A tryptophan at the very start of the chain marked one side of the binding site on the target, the ATP-binding subunit of an ATP-dependent Clp protease from an Armatimonadota bacterium. The site spanned a helical surface and an adjoining loop, and the binder was a nanobody. All structures and outcomes below were computed from predicted interfaces, not measured.

Target sequence: MWKQLTQKARKAVFLAVEEAGKLGYSHVAPEHLLLALIREEDCVAAKIMERSGVDLGTVRVELMERLSRGTEALGEGMQLTAEAKHVIDLAFDEGRRGNEEWIGTEHLLMGLARERHGVVGEILTAHGIDPEWIRSQLRNIQAGTLPFESESDISQAASQSA

Starting nanobody, numbered sequentially rather than by an antibody scheme: QVQLQESGGGLVQAGDSLRLSCAASGRTDIIFTIGWFRQAPGKEREFVAGILLPNGSTHYADFVKGRFTISRDNVKNTVYLQMNSLKPEDTAVYYCAASVGLGNLRNEEEYDYWGQGTQVTVSS

The predicted pose of the binder on its target:
Amino acid sequence: MWKQLTQKARKAVFLAVEEAGKLGYSHVAPEHLLLALIREEDCVAAKIMERSGVDLGTVRVELMERLSRGTEALGEGMQLTAEAKHVIDLAFDEGRRGNEEWIGTEHLLMGLARERHGVVGEILTAHGIDPEWIRSQLRNIQAGTLPFESESDISQAASQSA
Amino acid sequence: QVQLQESGGGLVQAGDSLRLSCAASGRTDIIFTIGWFRQAPGKEREFVAGILLPNGSTHYADFVKGRFTISRDNVKNTVYLQMNSLKPEDTAVYYCAASVGLGNLRNEEEYDYWGQGTQVTVSS
Repeated sequence: MWKQLTQKARKAVFLAVEEAGKLGYSHVAPEHLLLALIREEDCVAAKIMERSGVDLGTVRVELMERLSRGTEALGEGMQLTAEAKHVIDLAFDEGRRGNEEWIGTEHLLMGLARERHGVVGEILTAHGIDPEWIRSQLRNIQAGTLPFESESDISQAASQSA
Repeated sequence: QVQLQESGGGLVQAGDSLRLSCAASGRTDIIFTIGWFRQAPGKEREFVAGILLPNGSTHYADFVKGRFTISRDNVKNTVYLQMNSLKPEDTAVYYCAASVGLGNLRNEEEYDYWGQGTQVTVSS
């Protein structure tokens, strides 16, 4: 559940709420989640996206343009759109399928890729960032020395306390 | 674990003001939302006000009608409910609650941690 988020995944959700608020939205959409992952430049999700050859600065500009064209949501008390809620559910499902204790930014990216909603879906498709491609990148990262990343590696967290 | 402690309840007269406090301790860094709920005798618990901590946005039940204000002090990890122009109908046990997820802040099922409640009694 939400308690299983790594520090960076939790920060990404916090950043998504901040971005939605700055843009006058009363809810968080998948676009805000993707924007937050891009802002967190050193997270696993951002590194995976960069391996596609995409320029994250260009993606950020496109997201900001699309969000600036949106109208303010008129709903009361809505925290996540239905699509963003489904993205989060898919991220948790991905962790369960992998028997993972912690849900990192790579799982949030997988949720976005599996939902493929709207502008997020269009951008991910244009750059070949689909669920199977993401999984192949994660396998490649695990096969090599992991970078300075602690968000999704339980063994790194355990060794730090030893 | 998150622990919540309400304070500031009591007996007041109609038209008076009262400020409730909700002090959070433990893993407060994981809290997305603090909400106030109330339960009058013989009634179901209902949403009063909530604050979304990342951006500070505030939300109120319709019956509040500008009489209550939710605010926070991040240094003290405390959320306040300022209640003005109190009515006998506001008599209830008031609960502070915390959510570690991003959901519908008006829905009590979205809240993971609850305080024990503080009694507010408004006499005519």

At the outset, binder I30 in CDR1 lay against target R10, and binder F32 against target R10, V13 and F14. P54 in CDR2 met target F14 and V17. In CDR3, L102 contacted target W2, V17 and L80, while V100 and Y113 met target K3. Each variant was made from the parent sequence, the best nanobody up to that point.

With N104D adopted in CDR3, the target was predicted to be held more tightly. The asparagine had only grazed target G77 and Q79, and the aspartate made no steady contact, so the contacts did not explain the gain. The substitution entered the parent sequence.

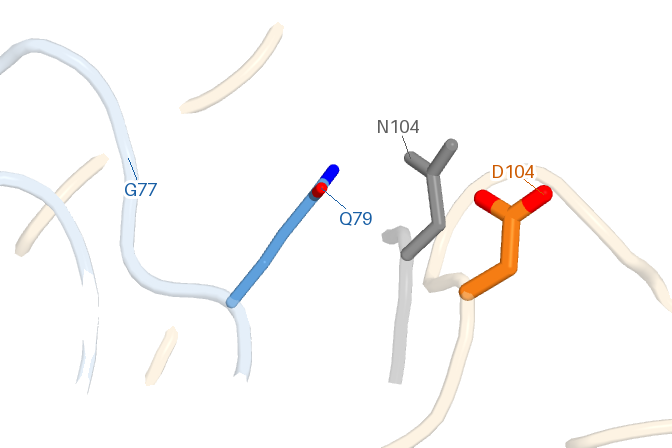
N104D is shown with the old side chain in gray, the new one in orange, and target G77 and Q79 in blue. Dashes in these pictures mark polar contacts in a single prediction; a bond that most other predictions lack is treated as absent in the text.

Owing to F32M+G101D+L102W, the modelled complex weakened greatly, and the variant was dropped. Binder F32 had covered target W2, R10, V13 and F14, G101 had brushed target W2, and L102 had nestled among hydrophobic side chains. The variant could not be placed reliably. Crowding was plausible, but no single substitution could be blamed.

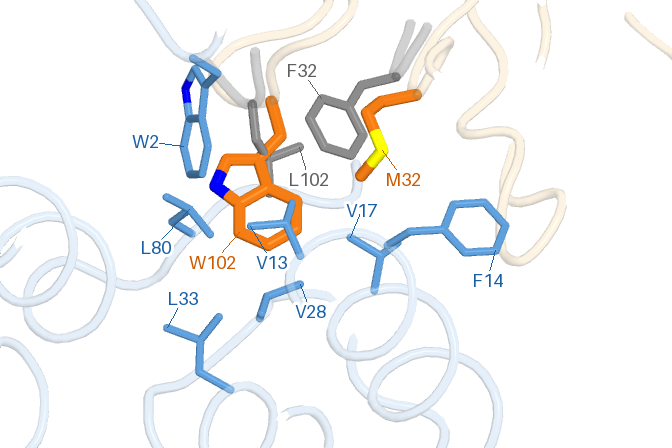
L102W and F32M are shown with target W2, V13, F14, V17 and L80.

Carrying E108P in CDR3, the binder was about unchanged in predicted binding. Neither glutamate nor proline made steady contact with the target, which probably explained the tolerance. The parent sequence was kept.

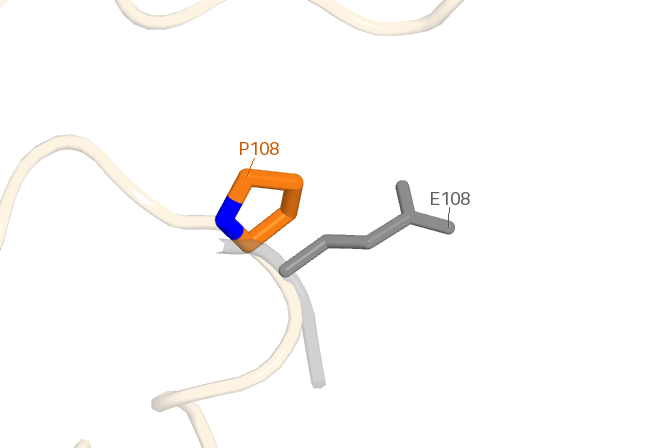
E108P is shown with no target residue near enough to draw.

Once the binder acquired I30F+P54L+L102E, the complex was expected to be far less stable, and the variant was discarded. The old residues had supplied contacts from every CDR, reaching target R10, F14, V17, W2 and L80, and no dependable arrangement emerged without them. Burying glutamate among hydrocarbons usually costs energy, although the other substitutions may have contributed.

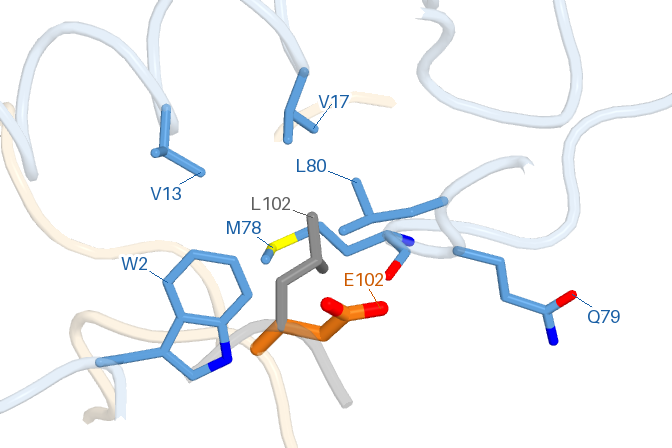
L102E is shown among target W2, V13, V17 and L80.

With H59R adopted in CDR2, the target was predicted to be held about equally tightly. Histidine had rested on target G77, whereas arginine lay against target E76 and hydrogen-bonded to its backbone. Binder L102 also picked up target V13. One loop contact had apparently been traded for another of similar worth, and the parent sequence stood.

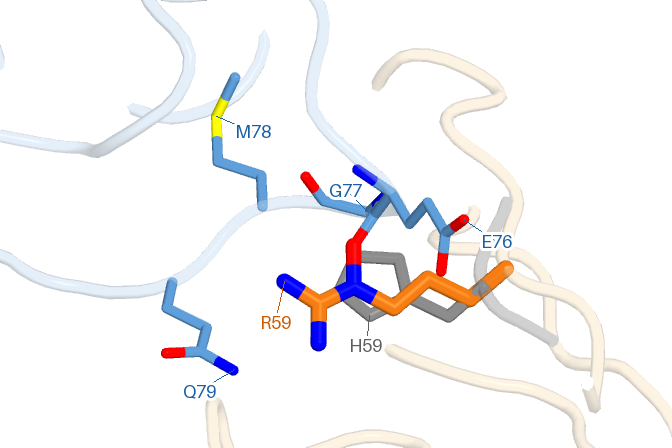
H59R is shown beside target E76, G77, M78 and Q79.

Owing to P54I in CDR2, the computed complex weakened. Isoleucine met target F14 and V17 just as proline had, but neighbouring binder N55 lost its contact with target V17. Proline restricts the backbone and may have shaped the loop for that contact, so its role probably went beyond packing. P54 stayed.

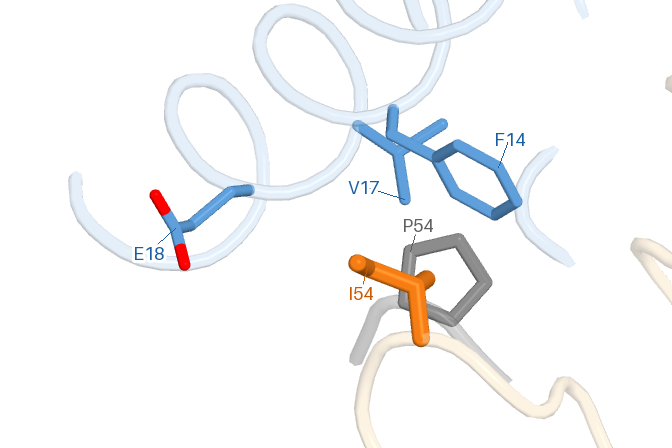
P54I is shown beside target F14, V17 and E18.

Carrying L102Y, the binder was severely impaired in predicted binding. Leucine had fitted between target W2, V17 and L80, whereas the tyrosine variant found no convincing position. This lone substitution suggested that the hydrophobic pocket could not accept a larger, rigid ring tipped with a hydroxyl. Leucine was retained.

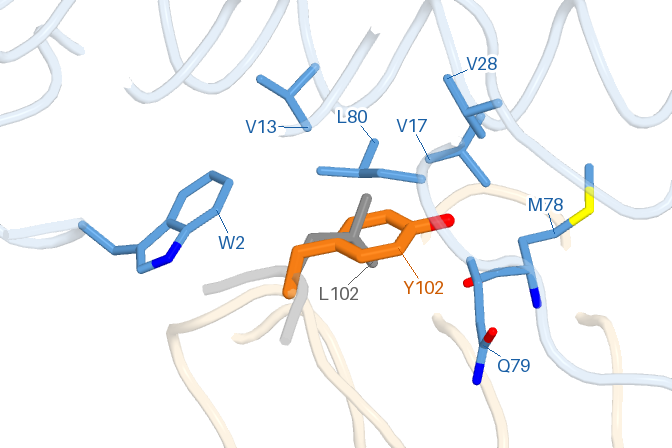
L102Y is shown among target W2, V13, V17, V28 and L80.

Once the binder acquired I34T+G101L+E108A, the complex was expected to be much less stable, and the parent sequence remained. Binder I34 and E108 had made no steady target contact, and G101 had only skimmed target W2. The variant's placement was uncertain. Altered loop shape might have been responsible, but the three effects could not be separated.

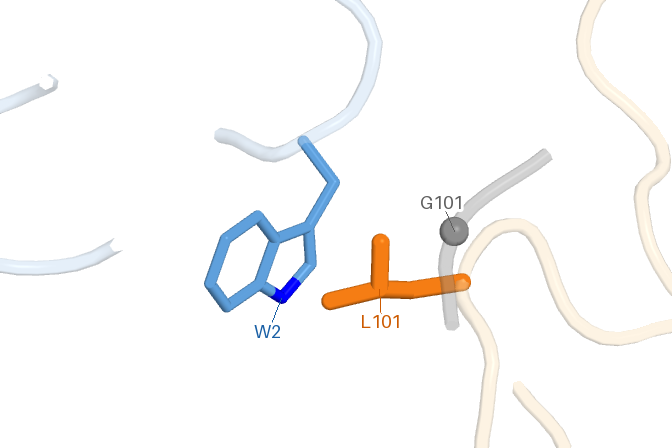
G101L is shown beside target W2.

With F32M+L52I+G101S adopted, the target was predicted to be held far more weakly, and none of the three was kept. Binder F32 had spanned the helical surface, L52 in CDR2 had bridged target V17 and M78, and G101 had sat next to target W2. Although each substitution was chemically modest, together they left no trustworthy model of the new contacts.

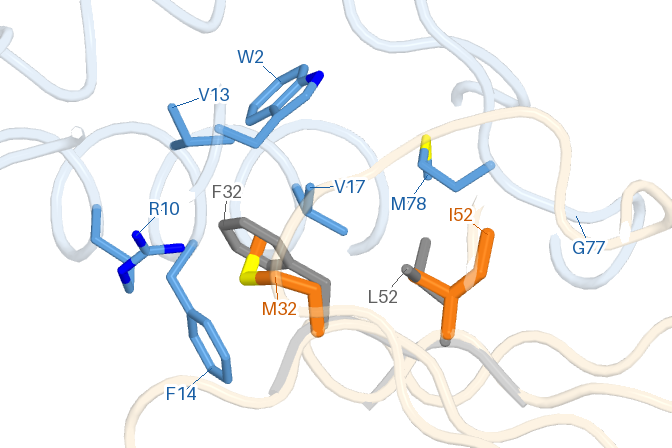
F32M and L52I are laid onto the parent's pose, with target W2, R10, V13, F14, V17 and M78.

Owing to S57A+V100H+L102A, the modelled complex weakened sharply, and the variant was set aside. Binder S57 had grazed target G77 and M78, and V100 had leaned on target K3. No clear binding geometry remained. Alanine probably left the pocket around binder position 102 underfilled, though this variant did not isolate that effect.

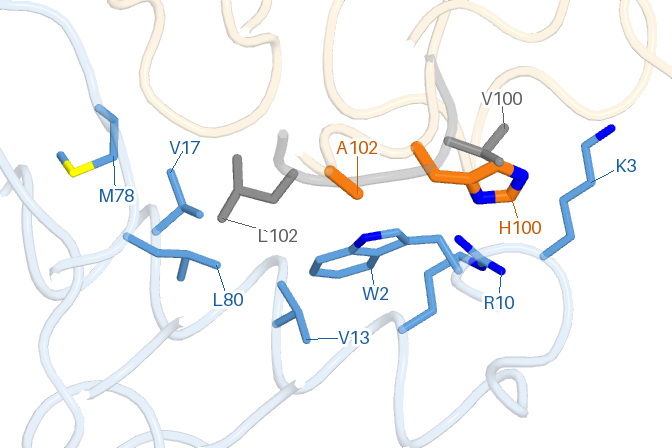
L102A and V100H are laid onto the parent's pose, with target W2, K3, V13, V17 and L80.

Carrying N55R+S57N+D112N, the binder was greatly impaired in predicted binding, so the parent sequence stood. Binder N55 had rested on target V17, S57 had been marginal, and D112 had lacked steady contact. The new contacts could not be resolved. Larger side chains might have crowded CDR2, or the shift toward positive charge might have mattered.

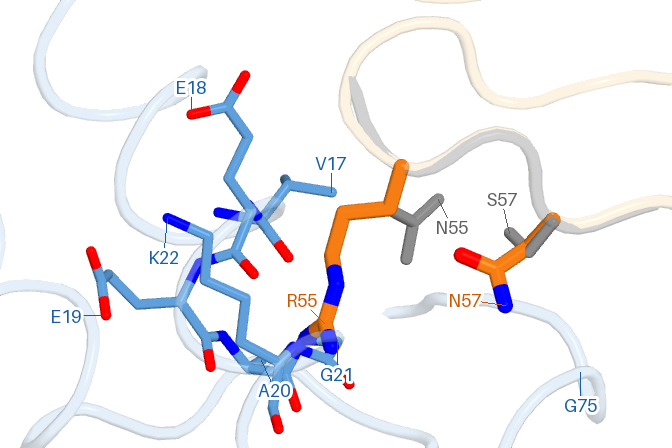
N55R and S57N are laid onto the parent's pose, with target V17, E18, G21, K22 and G75.

Once the binder acquired G101L alone, the complex was expected to be far less stable. Glycine had scarcely reached target W2, yet leucine left the nanobody without a reliable placement. CDR3 probably needed glycine's small size or backbone freedom here. This substitution could by itself have accounted for the result of I34T+G101L+E108A, and glycine stayed.

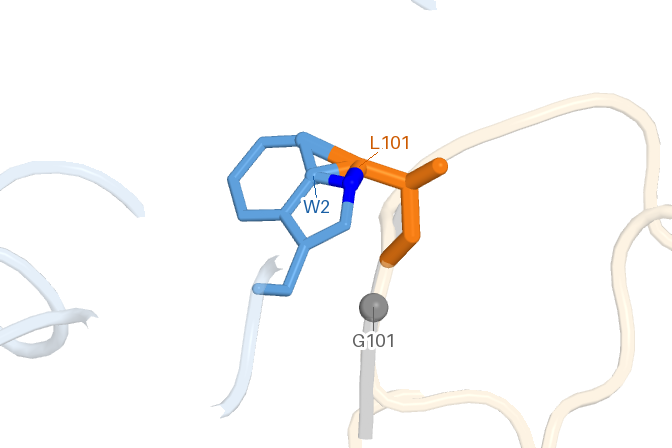
G101L is shown next to target W2.

With E109D adopted in CDR3, the target was predicted to be held about as tightly as before. Shortening the side chain preserved its charge, and neither residue engaged the target steadily. The substitution was not carried forward.

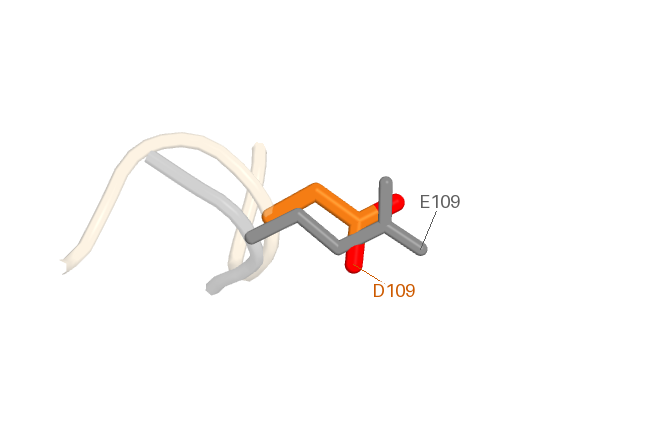
E109D is shown with no target residue close enough to appear.

Owing to I30V+I31L+F32L in CDR1, the computed complex weakened. Binder V30 still met target R10 and L31 still brushed target F14, but L32 kept only target V13 and F14, giving up W2 and R10. Elsewhere, gains such as a hydrogen bond from binder H59 to the target G75 backbone came with losses at binder N55 and V100. Reduced coverage of the helices may have outweighed the gains, and the variant was dropped.

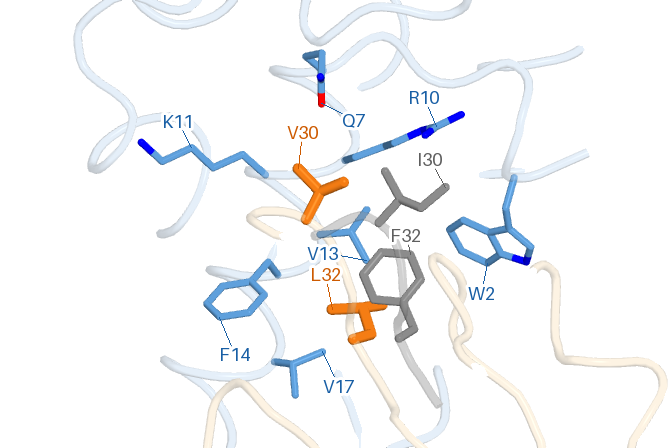
F32L and I30V are shown with target W2, R10, V13 and F14.

Carrying L105I in CDR3, the binder was greatly improved in predicted binding. Leucine had made no steady contact, whereas isoleucine lay against target G77 and formed a backbone-to-backbone hydrogen bond with it. Binder L102 gained target V13 and Q79, and V100 gained target W2, although binder L52 lost target M78. Isoleucine branches close to the backbone and favors extended conformations, which may have aligned CDR3 with the target loop. L105I joined N104D in the parent sequence.

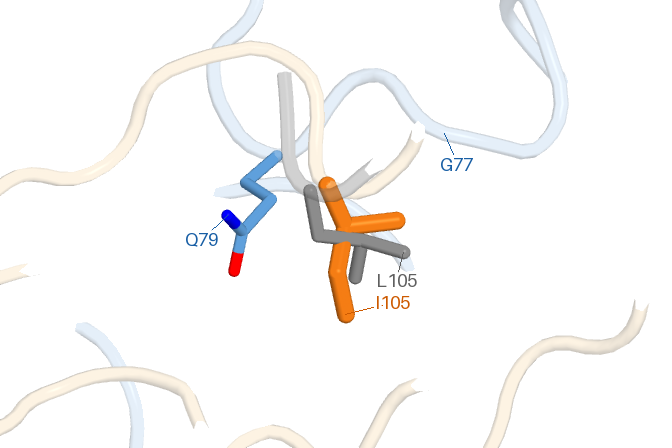
L105I is shown beside target G77 and Q79.

Once the binder acquired I30E, the complex was expected to be about as stable as before. Glutamate lay along target R10 as isoleucine had, without forming a salt bridge. Binder F32 and V100 lost target W2, and Y113 stopped packing against target K3. Placing opposite charges side by side was apparently not enough, and the parent sequence was unchanged.

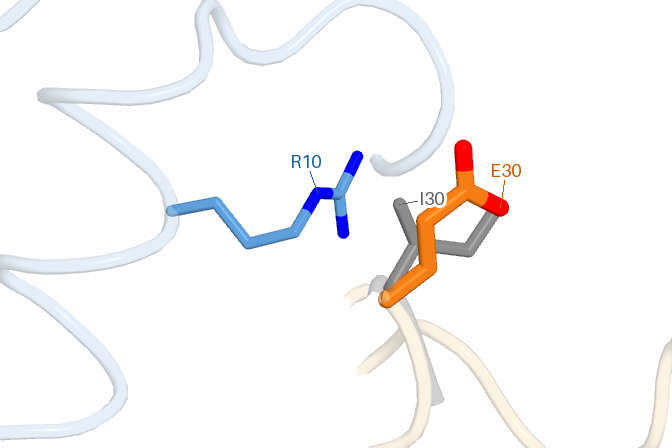
I30E is shown beside target R10.

With S99R+D104N+I105L adopted in CDR3, the target was predicted to be held far more weakly. The nanobody shifted, and its R99, like the serine before it, found no steady partner. Binder D104 had by now rested on target G77 and M78, but asparagine only grazed target E76 and Q79. Binder L105 touched target E76 and G77 without the backbone hydrogen bond. Undoing both earlier gains probably explained much of the loss, though arginine's share was unknown. The variant was discarded.

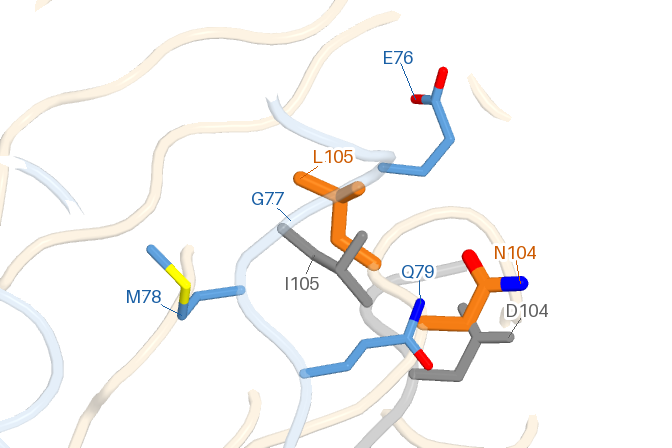
I105L and D104N are shown with target E76, G77, M78 and Q79.

Owing to I30E+F32L+S99K, the modelled complex strengthened, and all three substitutions were kept. Binder E30 now formed a salt bridge with target R10, and K99 hydrogen-bonded to target Q79, which serine had not reached. Binder L32 only skimmed target V13 and F14, where phenylalanine had packed against both and target W2. New hydrogen bonds linked binder T33 and G103 to target Q79, and binder N55 to the target V17 backbone, while binder V100 and D104 lost target K3 and G77, respectively. I30E alone had been neutral and F32L had appeared in a poorer variant, so the gain may have come from lysine or from the combination.

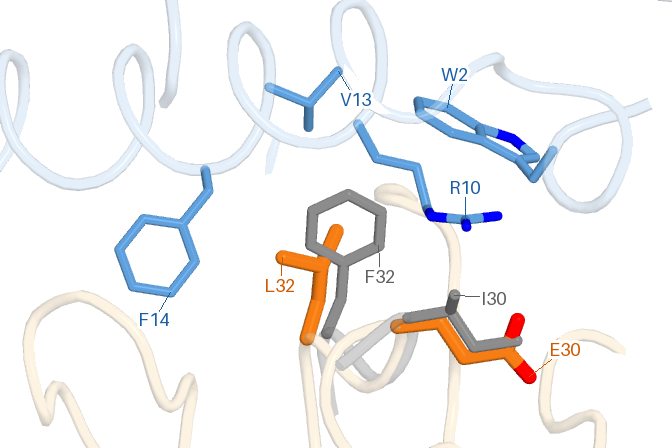
F32L and I30E are shown with target W2, R10, V13 and F14.

The best design overall carried I30E+F32L+S99K+N104D+L105I. Its interface was modelled with confidence, and it was predicted to bind far better than the starting nanobody.

Final sequence: QVQLQESGGGLVQAGDSLRLSCAASGRTDEILTIGWFRQAPGKEREFVAGILLPNGSTHYADFVKGRFTISRDNVKNTVYLQMNSLKPEDTAVYYCAAKVGLGDIRNEEEYDYWGQGTQVTVSS

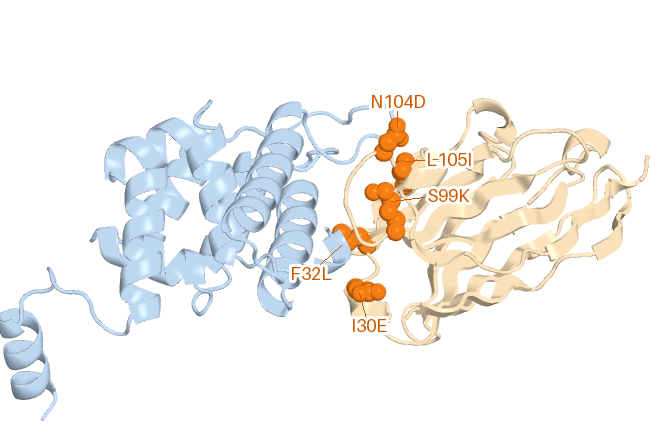
The final complex is shown with the target in pale blue, the binder in pale orange, and side chains that differ from the start as orange spheres.

Taken together, the predictions favored a hydrophobic anchor supported by hydrogen bonds. The anchor was leucine at binder position 102, enclosed by target W2, V13, V17, V28, Q79 and L80, with glycine preceding it. Along the target loop, they favored isoleucine at binder position 105 and aspartate at 104, with the backbones of binder I105 and G103 paired to target G77 and Q79. On the helical surface, they favored binder P54 against target F14 and V17, flanked by binder L52 and N55. Glutamate at 30 facing target R10, leucine at 32 and lysine at 99 reaching target Q79 were supported only as a set.

The predictions argued against tyrosine at binder position 102, leucine at 101 and isoleucine at 54. Every variant that altered 101 or 102 fared far worse, although most carried other substitutions too. Single substitutions at binder positions 59, 108 and 109 were tolerated but offered no expected gain.